# A two-helix minibinder against a plant E3 ubiquitin ligase

Our starting design is a 92-residue minibinder with two helices. It lies along the helices of its target, an E3 ubiquitin protein ligase from Pentapetalae, possibly just one domain of that protein.

Target sequence: MNMKAESLDTARNAIDNAGSTIEELELQLQKCVITKNELEIKMEEAVQDSGSKDIKEEFHVMASALSKEMGMMEAQLNRWKETAHEAISLREEAQSLKVRLSEKVLFHCYWLTPQPPPISYHKVRC

Starting design: DELEEELEELKEELREHKKESAESYAEAEEAVARLLEDADDDDDDDDSLADIIEEASALFVQVFSLVSGSIEERLESQIERLEFKIERARRR

Co-folded model of the target and the binder:
Amino acid sequence: MNMKAESLDTARNAIDNAGSTIEELELQLQKCVITKNELEIKMEEAVQDSGSKDIKEEFHVMASALSKEMGMMEAQLNRWKETAHEAISLREEAQSLKVRLSEKVLFHCYWLTPQPPPISYHKVRC
Amino acid sequence: DELEEELEELKEELREHKKESAESYAEAEEAVARLLEDADDDDDDDDSLADIIEEASALFVQVFSLVSGSIEERLESQIERLEFKIERARRR
Repeated sequence: MNMKAESLDTARNAIDNAGSTIEELELQLQKCVITKNELEIKMEEAVQDSGSKDIKEEFHVMASALSKEMGMMEAQLNRWKETAHEAISLREEAQSLKVRLSEKVLFHCYWLTPQPPPISYHKVRC
Repeated sequence: DELEEELEELKEELREHKKESAESYAEAEEAVARLLEDADDDDDDDDSLADIIEEASALFVQVFSLVSGSIEERLESQIERLEFKIERARRR
């Protein structure tokens, strides 16, 4: 099995998936923050109008539930960002190996290969 | 196989999220119900408090549903992609 080609395909797929997911989650998180701020404003209005401490506690339960759920969404976003960084690092490493391989082949052709016919290497062992 | 272990972890994460999300939502629904009950007992003609509570409830439902649905959608998508990978690996 070709482990190197499979690694490059895996890295490309991971980058595409992570990038799309990050954009979508960031957009949704932005909407959630805006709506949460509106909710907090409404809660403050209600507290000021009521004068009741009981209304504060009920809103605290709602805010806590939302904060907990948004924290999980942020954790998902951070995990996808880590996946993207790992995939980019793998792709950069694979690209560096390709460049080094090409340089070894070129060096071999200029310095080590007999004029005609050059038989050997276009591979790593060169 | 490492991929199958990863798949089971994702499925467990989805189950955990569904359970935790439902519990948090139920707590918030009870809080809203108590707020609306208190508004009904008020003989005052202050419709603005009940309106504010209903607006807050609608905003909460909107945001919570969006966040919870997004998390579920992401986990389900990851599970689906991993299942596809495992099937391809079994076929070579």

On the binder's helix 2, Leu59, Phe60, Val63, Phe64, Val67 and Ile71 cover a largely nonpolar target surface that includes Cys32, Leu39, Met62, Leu66 and Met73. Helix 1 runs alongside, forming salt bridges to the target's Glu58, Lys68 and Arg79.

All structures and binding effects here are computed predictions, not measurements. Each trial changes the binder and is compared with the reference, the best design so far.

## Helix 1 and the flanks of helix 2

Problem: By your best estimate, do His17 to Lys and Ala31 to Ser together strengthen, weaken or preserve binding?

Solution: They weaken it, by this prediction. On helix 1, Lys17 turns a hydrogen bond with the target's Glu69 into a salt bridge and reaches Met72. Ser31 keeps alanine's contacts with the target's Glu58 and Val61 and adds a hydrogen bond to Glu58. These gains don't explain the decline, and neither change can be blamed alone.

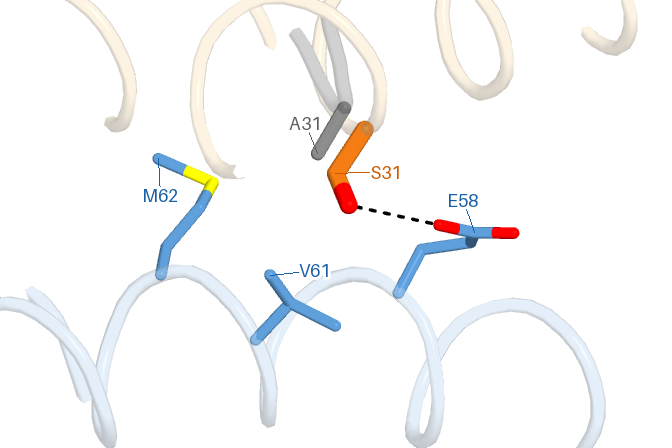
Ala31 to Ser beside the target's Glu58, Val61 and Met62, with the old side chain gray, the new one orange and target residues blue. Throughout, dashed lines are the polar contacts of just the one model drawn; the description keeps to bonds found in a majority of the models.

Problem: If we built a variant with Glu55 to Asp and Arg74 to Lys, would it beat the reference?

Solution: Most likely, yes; its predicted binding is better. Both helix 2 positions keep their charges and salt bridges. The shorter Asp55 now also rests against its partner, the target's Lys42, while Lys74 holds the target's Glu24 and Thr21 and adds Leu25. Closer packing may help, though this trial cannot divide the credit. The pair becomes the reference.

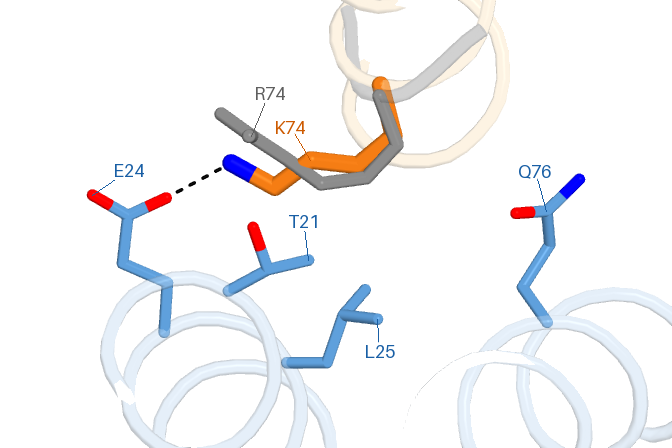
Arg74 to Lys with the target's Thr21, Glu24, Leu25 and Gln76.

Problem: Would dropping Ile53 to Thr from our panel mean missing a better binder?

Solution: No, it is predicted to bind about the same. Ile53 only grazes the target's Phe59, and the smaller, polar threonine makes no lasting contact. There seems to be little here to lose.

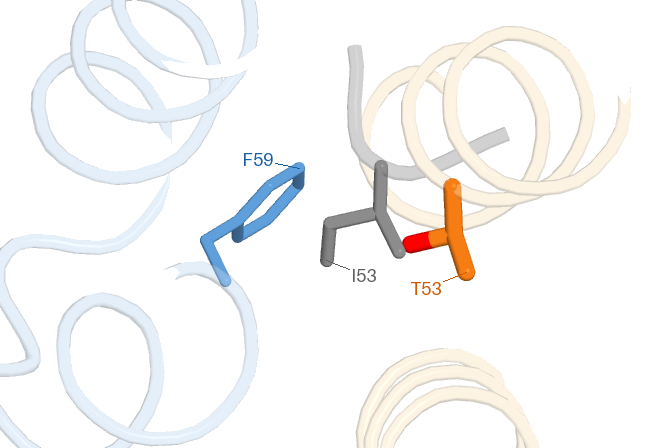
Ile53 to Thr near the target's Phe59.

Problem: True or false: relative to the reference, Ile71 to His would favor binding.

Solution: False; it is predicted to disfavor binding. Isoleucine lies against the target's Glu69, Met72 and Met73, and histidine gives up all three to touch and hydrogen-bond with Gln76. A polar ring is probably a poor match for two methionines.

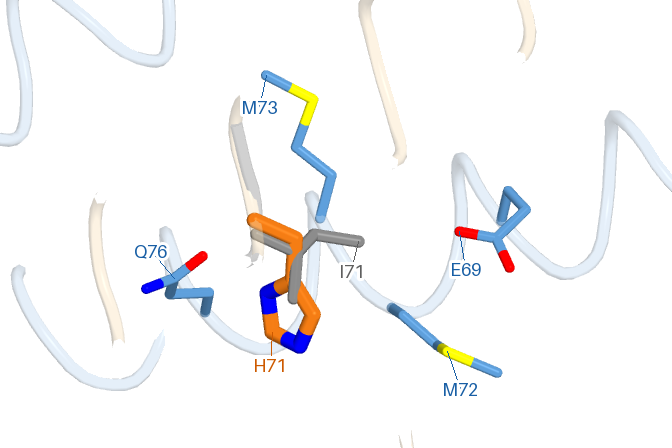
Ile71 to His among the target's Glu69, Met72, Met73 and Gln76.

Problem: What is your estimate for Ser48 to Asn: stronger, weaker or unchanged binding?

Solution: Unchanged, by this estimate. Serine hardly reaches the target's Asp49, whereas the longer asparagine forms a hydrogen bond with it. At the edge of the interface, that bond may merely replace one with water.

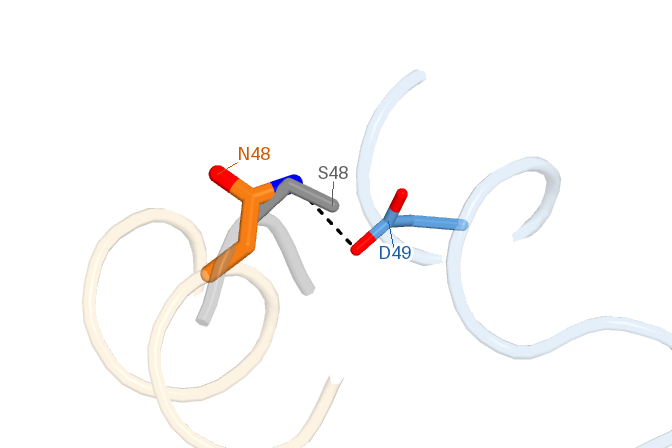
Ser48 to Asn beside the target's Asp49.

Problem: Would a variant with Lys74 to Arg, restoring the original residue, outdo the reference?

Solution: Probably not; they are predicted to be even. Arginine keeps the salt bridge to the target's Glu24 and trades Thr21 and Leu25 for Gln76. Either positive residue serves, which suggests that Asp55 supplied more of the earlier gain. Lys74 stays.

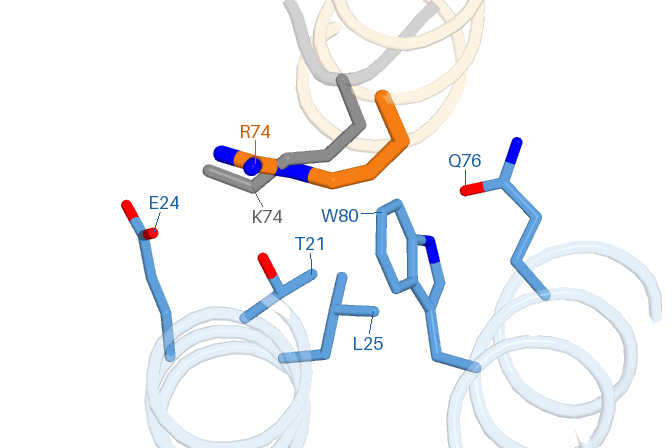
Lys74 to Arg with the target's Thr21, Glu24, Leu25, Gln76 and Trp80.

## The middle of helix 2

Problem: Suppose we leave out Val67 to Met. Do we miss a better binder?

Solution: Yes, keep it; predicted binding improves. Methionine retains valine's contacts with the target's Cys32, Glu69, Met70 and Met73 and extends to Leu66. Its long, flexible side chain plausibly fills this greasy hollow more completely. Met67 joins the reference.

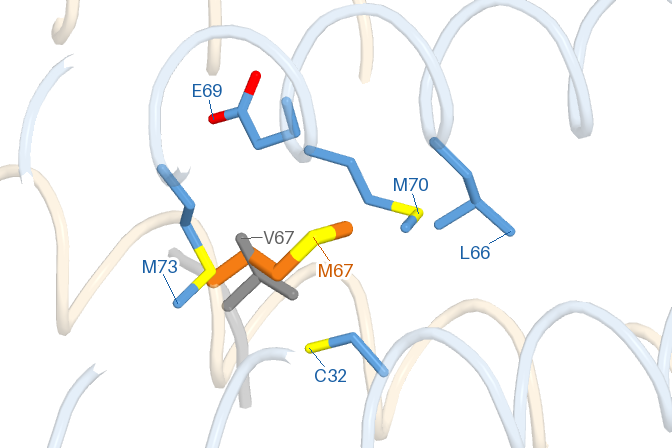
Val67 to Met among the target's Cys32, Leu66, Glu69, Met70 and Met73.

Problem: True or false: Ile71 to Val would favor binding over the reference.

Solution: True, as modelled. Valine releases the target's Glu69 but keeps Met72 and Met73, which histidine lost. Elsewhere, the binder's Leu59 and Phe60 gain the target's Leu39, and its Leu66 gains Cys32, though some helix 1 contacts lapse. A smaller nonpolar residue may let helix 2 settle more snugly. Val71 is carried forward.

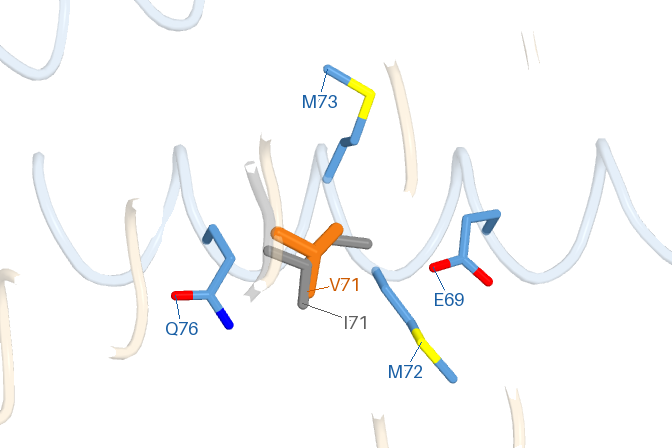
Ile71 to Val with the target's Glu69, Met72, Met73 and Gln76.

Problem: Would you expect Ser68 to Tyr to strengthen, weaken or preserve binding?

Solution: The prediction is that it preserves it. Both side chains lean against the target's Glu69. The large ring finds no further partner, which may be why its bulk brings no benefit.

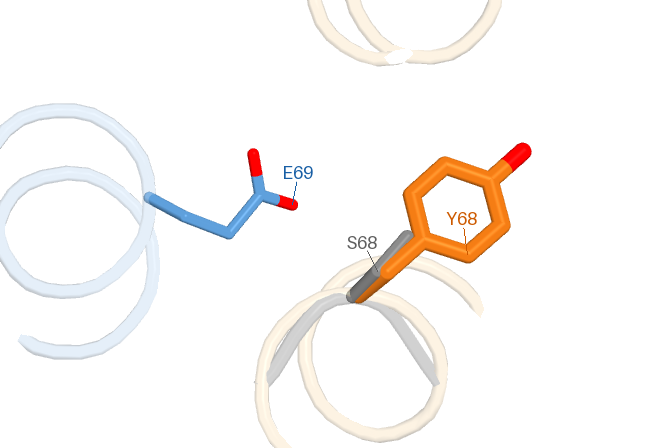
Ser68 to Tyr beside the target's Glu69.

Problem: Assuming we made Phe64 to His, would that variant surpass the reference?

Solution: Probably not; it is predicted to fall far short. Phenylalanine covers the target's Ala65, Leu66 and Glu69 at the center of the interface. With histidine, the binder has no reliably predicted placement, so there are no new contacts to read. Burying a smaller, polar ring here is probably costly.

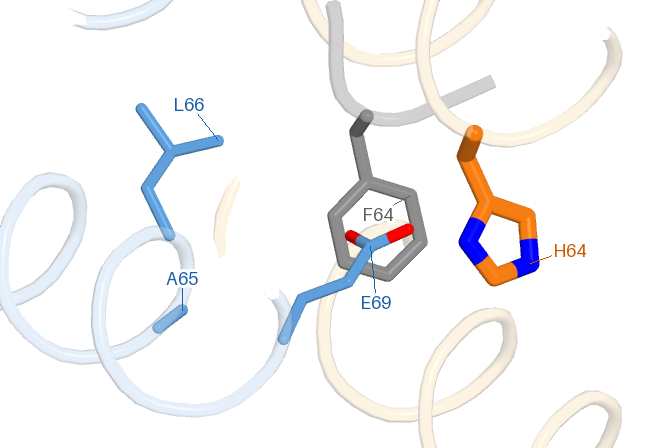
Phe64 to His with the target's Ala65, Leu66 and Glu69.

Problem: If Gln62 to Lys is struck from the panel, do we lose a better binder?

Solution: No, expected binding is about the same. Glutamine just brushes the target's Thr35, and lysine settles against it, while the binder's Leu66 loses the target's Cys32. The new charge finds no salt bridge, and the small shifts may cancel.

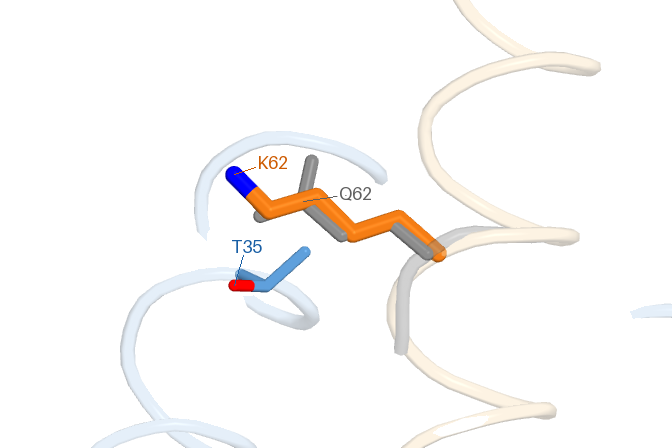
Gln62 to Lys beside the target's Thr35.

## Polar positions on both helices

Problem: True or false: His17 to Tyr would improve on the reference's binding.

Solution: False; predicted binding is essentially unaffected. Tyrosine keeps the hydrogen bond to the target's Glu69 and lays its ring against Glu69 and Met72. Either ring supplies the bond, and the extra packing apparently adds little.

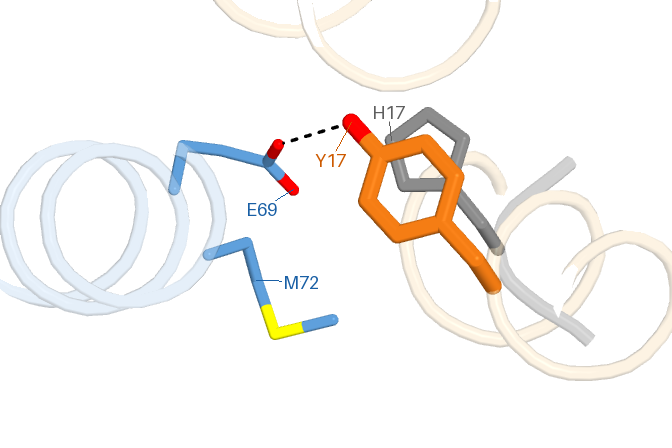
His17 to Tyr with the target's Glu69 and Met72.

Problem: Give your best estimate for Arg88 to Glu. Is binding strengthened, weakened or preserved?

Solution: Preserved, by this estimate. Near the end of helix 2, both residues hydrogen-bond to the target's Thr10. A neutral hydroxyl can donate or accept, which may explain why reversing the charge is tolerated.

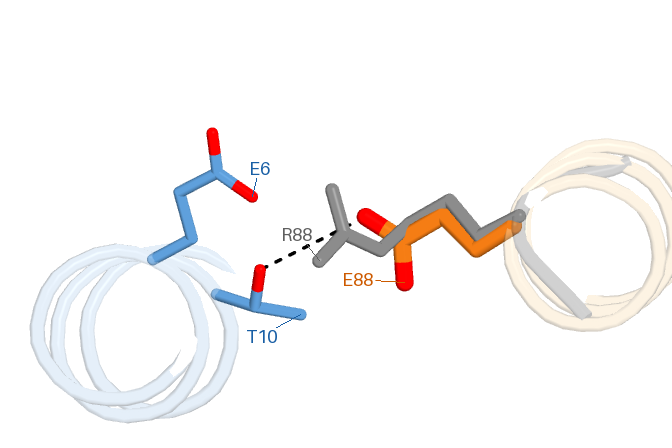
Arg88 to Glu near the target's Glu6 and Thr10.

Problem: Were Lys74 to Glu built, would it bind better than the reference?

Solution: Probably not; the prediction has it falling short. Glutamate still touches the target's Leu25 and hydrogen-bonds to Trp80, but loses Thr21 and Gln76 and puts a negative charge beside Glu24, where lysine makes a salt bridge. Since arginine also serves, charge is the likely cause.

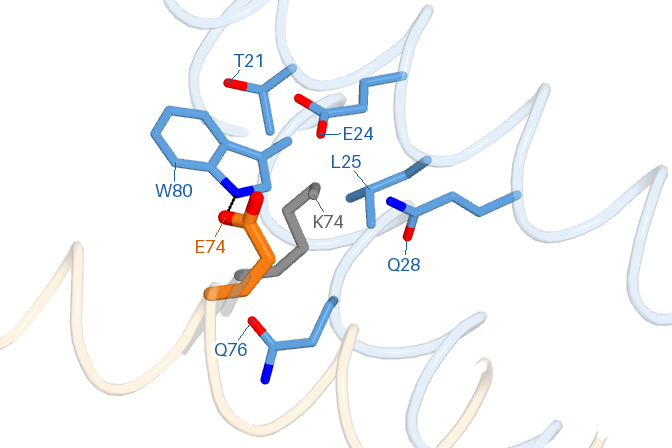
Lys74 to Glu among the target's Thr21, Glu24, Leu25, Gln28, Gln76 and Trp80.

Problem: Would skipping the pair Glu6 to Arg and His17 to Tyr cost us a better binder?

Solution: No, drop it; predicted binding declines. Tyr17 meets the target's Glu69 and Met72 just as it does alone, where it is neutral. That points to the binder's Arg6, or to the combination. Neither residue at position 6 holds a steady target contact, so the mechanism is unclear.

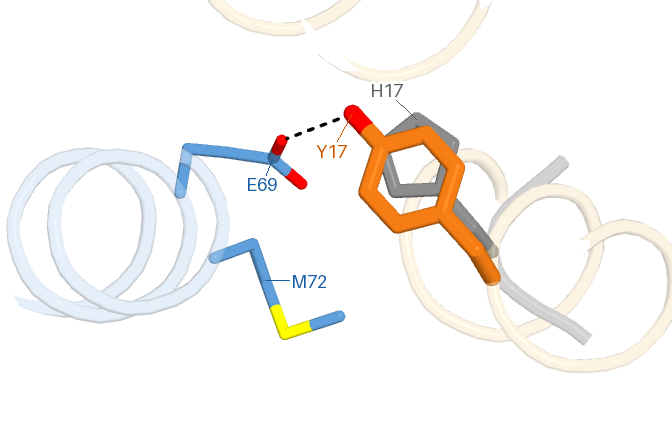
His17 to Tyr, from the paired change, with the target's Glu69 and Met72.

## Along the face of helix 2

Problem: True or false: compared with the reference, Val63 to Tyr would favor binding.

Solution: False; the prediction is weaker binding. Valine nestles among the target's Cys32, Thr35 and Leu66, while tyrosine keeps only Thr35. Its binder neighbors also lose their hold on the target's Leu39 and Cys32, suggesting that the ring is too large and props the helices apart.

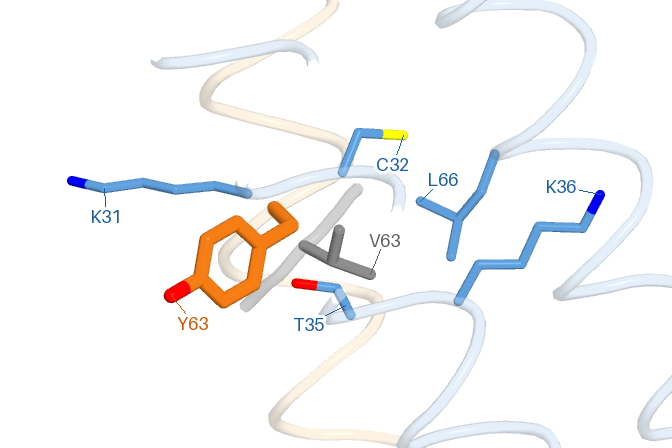
Val63 to Tyr with the target's Lys31, Cys32, Thr35, Lys36 and Leu66.

Problem: How do you estimate Leu49 to Phe together with Glu73 to His: stronger, weaker or the same?

Solution: Weaker, by this estimate. Phe49 keeps the target's Ala46 and Ser50 and adds Lys53, Ile55 and a backbone hydrogen bond to Asp49. His73 removes a like-charge pairing with the target's Glu24 and makes no stable contact. Both look helpful, so the contacts leave the loss unexplained, and we cannot assign it to either.

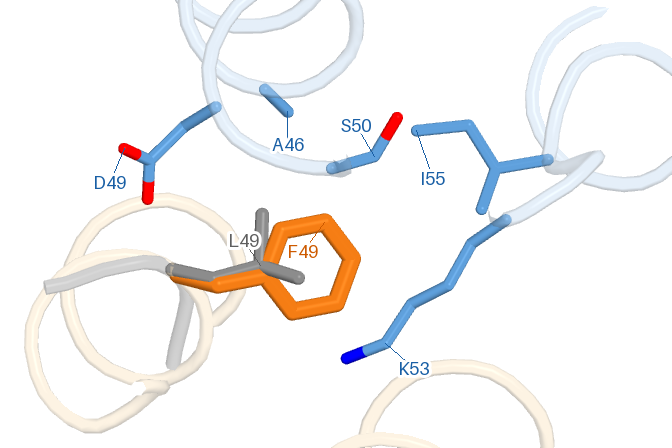
Leu49 to Phe among the target's Ala46, Asp49, Ser50, Lys53 and Ile55.

Problem: Would a variant carrying Ala56 to Leu beat the reference?

Solution: Probably not; they are expected to be even. Alanine scarcely meets the target, while leucine reaches its Leu39, Lys42, Met43 and Phe59. However, the binder's Ile52 loses the target's Lys42 and Glu45, and Ser48 loses its bond to Asp49. The gain may be offset by displacing these neighbors.

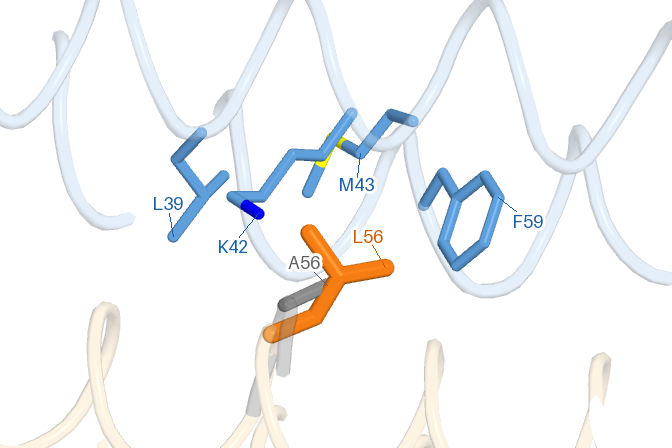
Ala56 to Leu among the target's Leu39, Lys42, Met43 and Phe59.

## The whole interface

The best design carries Glu55 to Asp, Arg74 to Lys, Val67 to Met and Ile71 to Val. It is predicted to bind far better than the start, with a confidently modelled interface.

Final design: DELEEELEELKEELREHKKESAESYAEAEEAVARLLEDADDDDDDDDSLADIIEDASALFVQVFSLMSGSVEEKLESQIERLEFKIERARRR

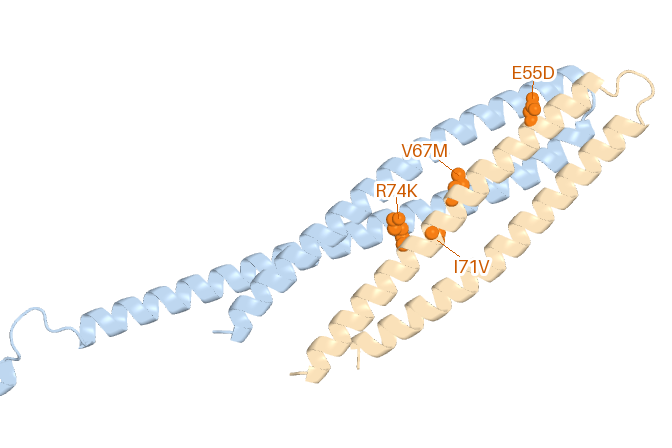
The final complex, with the target pale blue, the binder pale orange and the side chains that differ from the start as orange spheres.

The predictions favor a well-fitted nonpolar strip on the binder's helix 2: a compact valine at 63, phenylalanine at 64, a longer methionine at 67 and a small valine at 71. They disfavor histidine at 64 or 71 and a bulky ring at 63.

On either side of that strip, they favor a negative residue at 55, probably aspartate, facing the target's Lys42, and lysine or arginine at 74, facing its Glu24, where glutamate should be avoided. Binder positions 48, 53, 56, 62, 68 and 88 tolerate the changes tried, as 17 tolerates tyrosine. Extra contacts alone do not reliably improve predicted binding; the fit of the central side chains appears to matter most.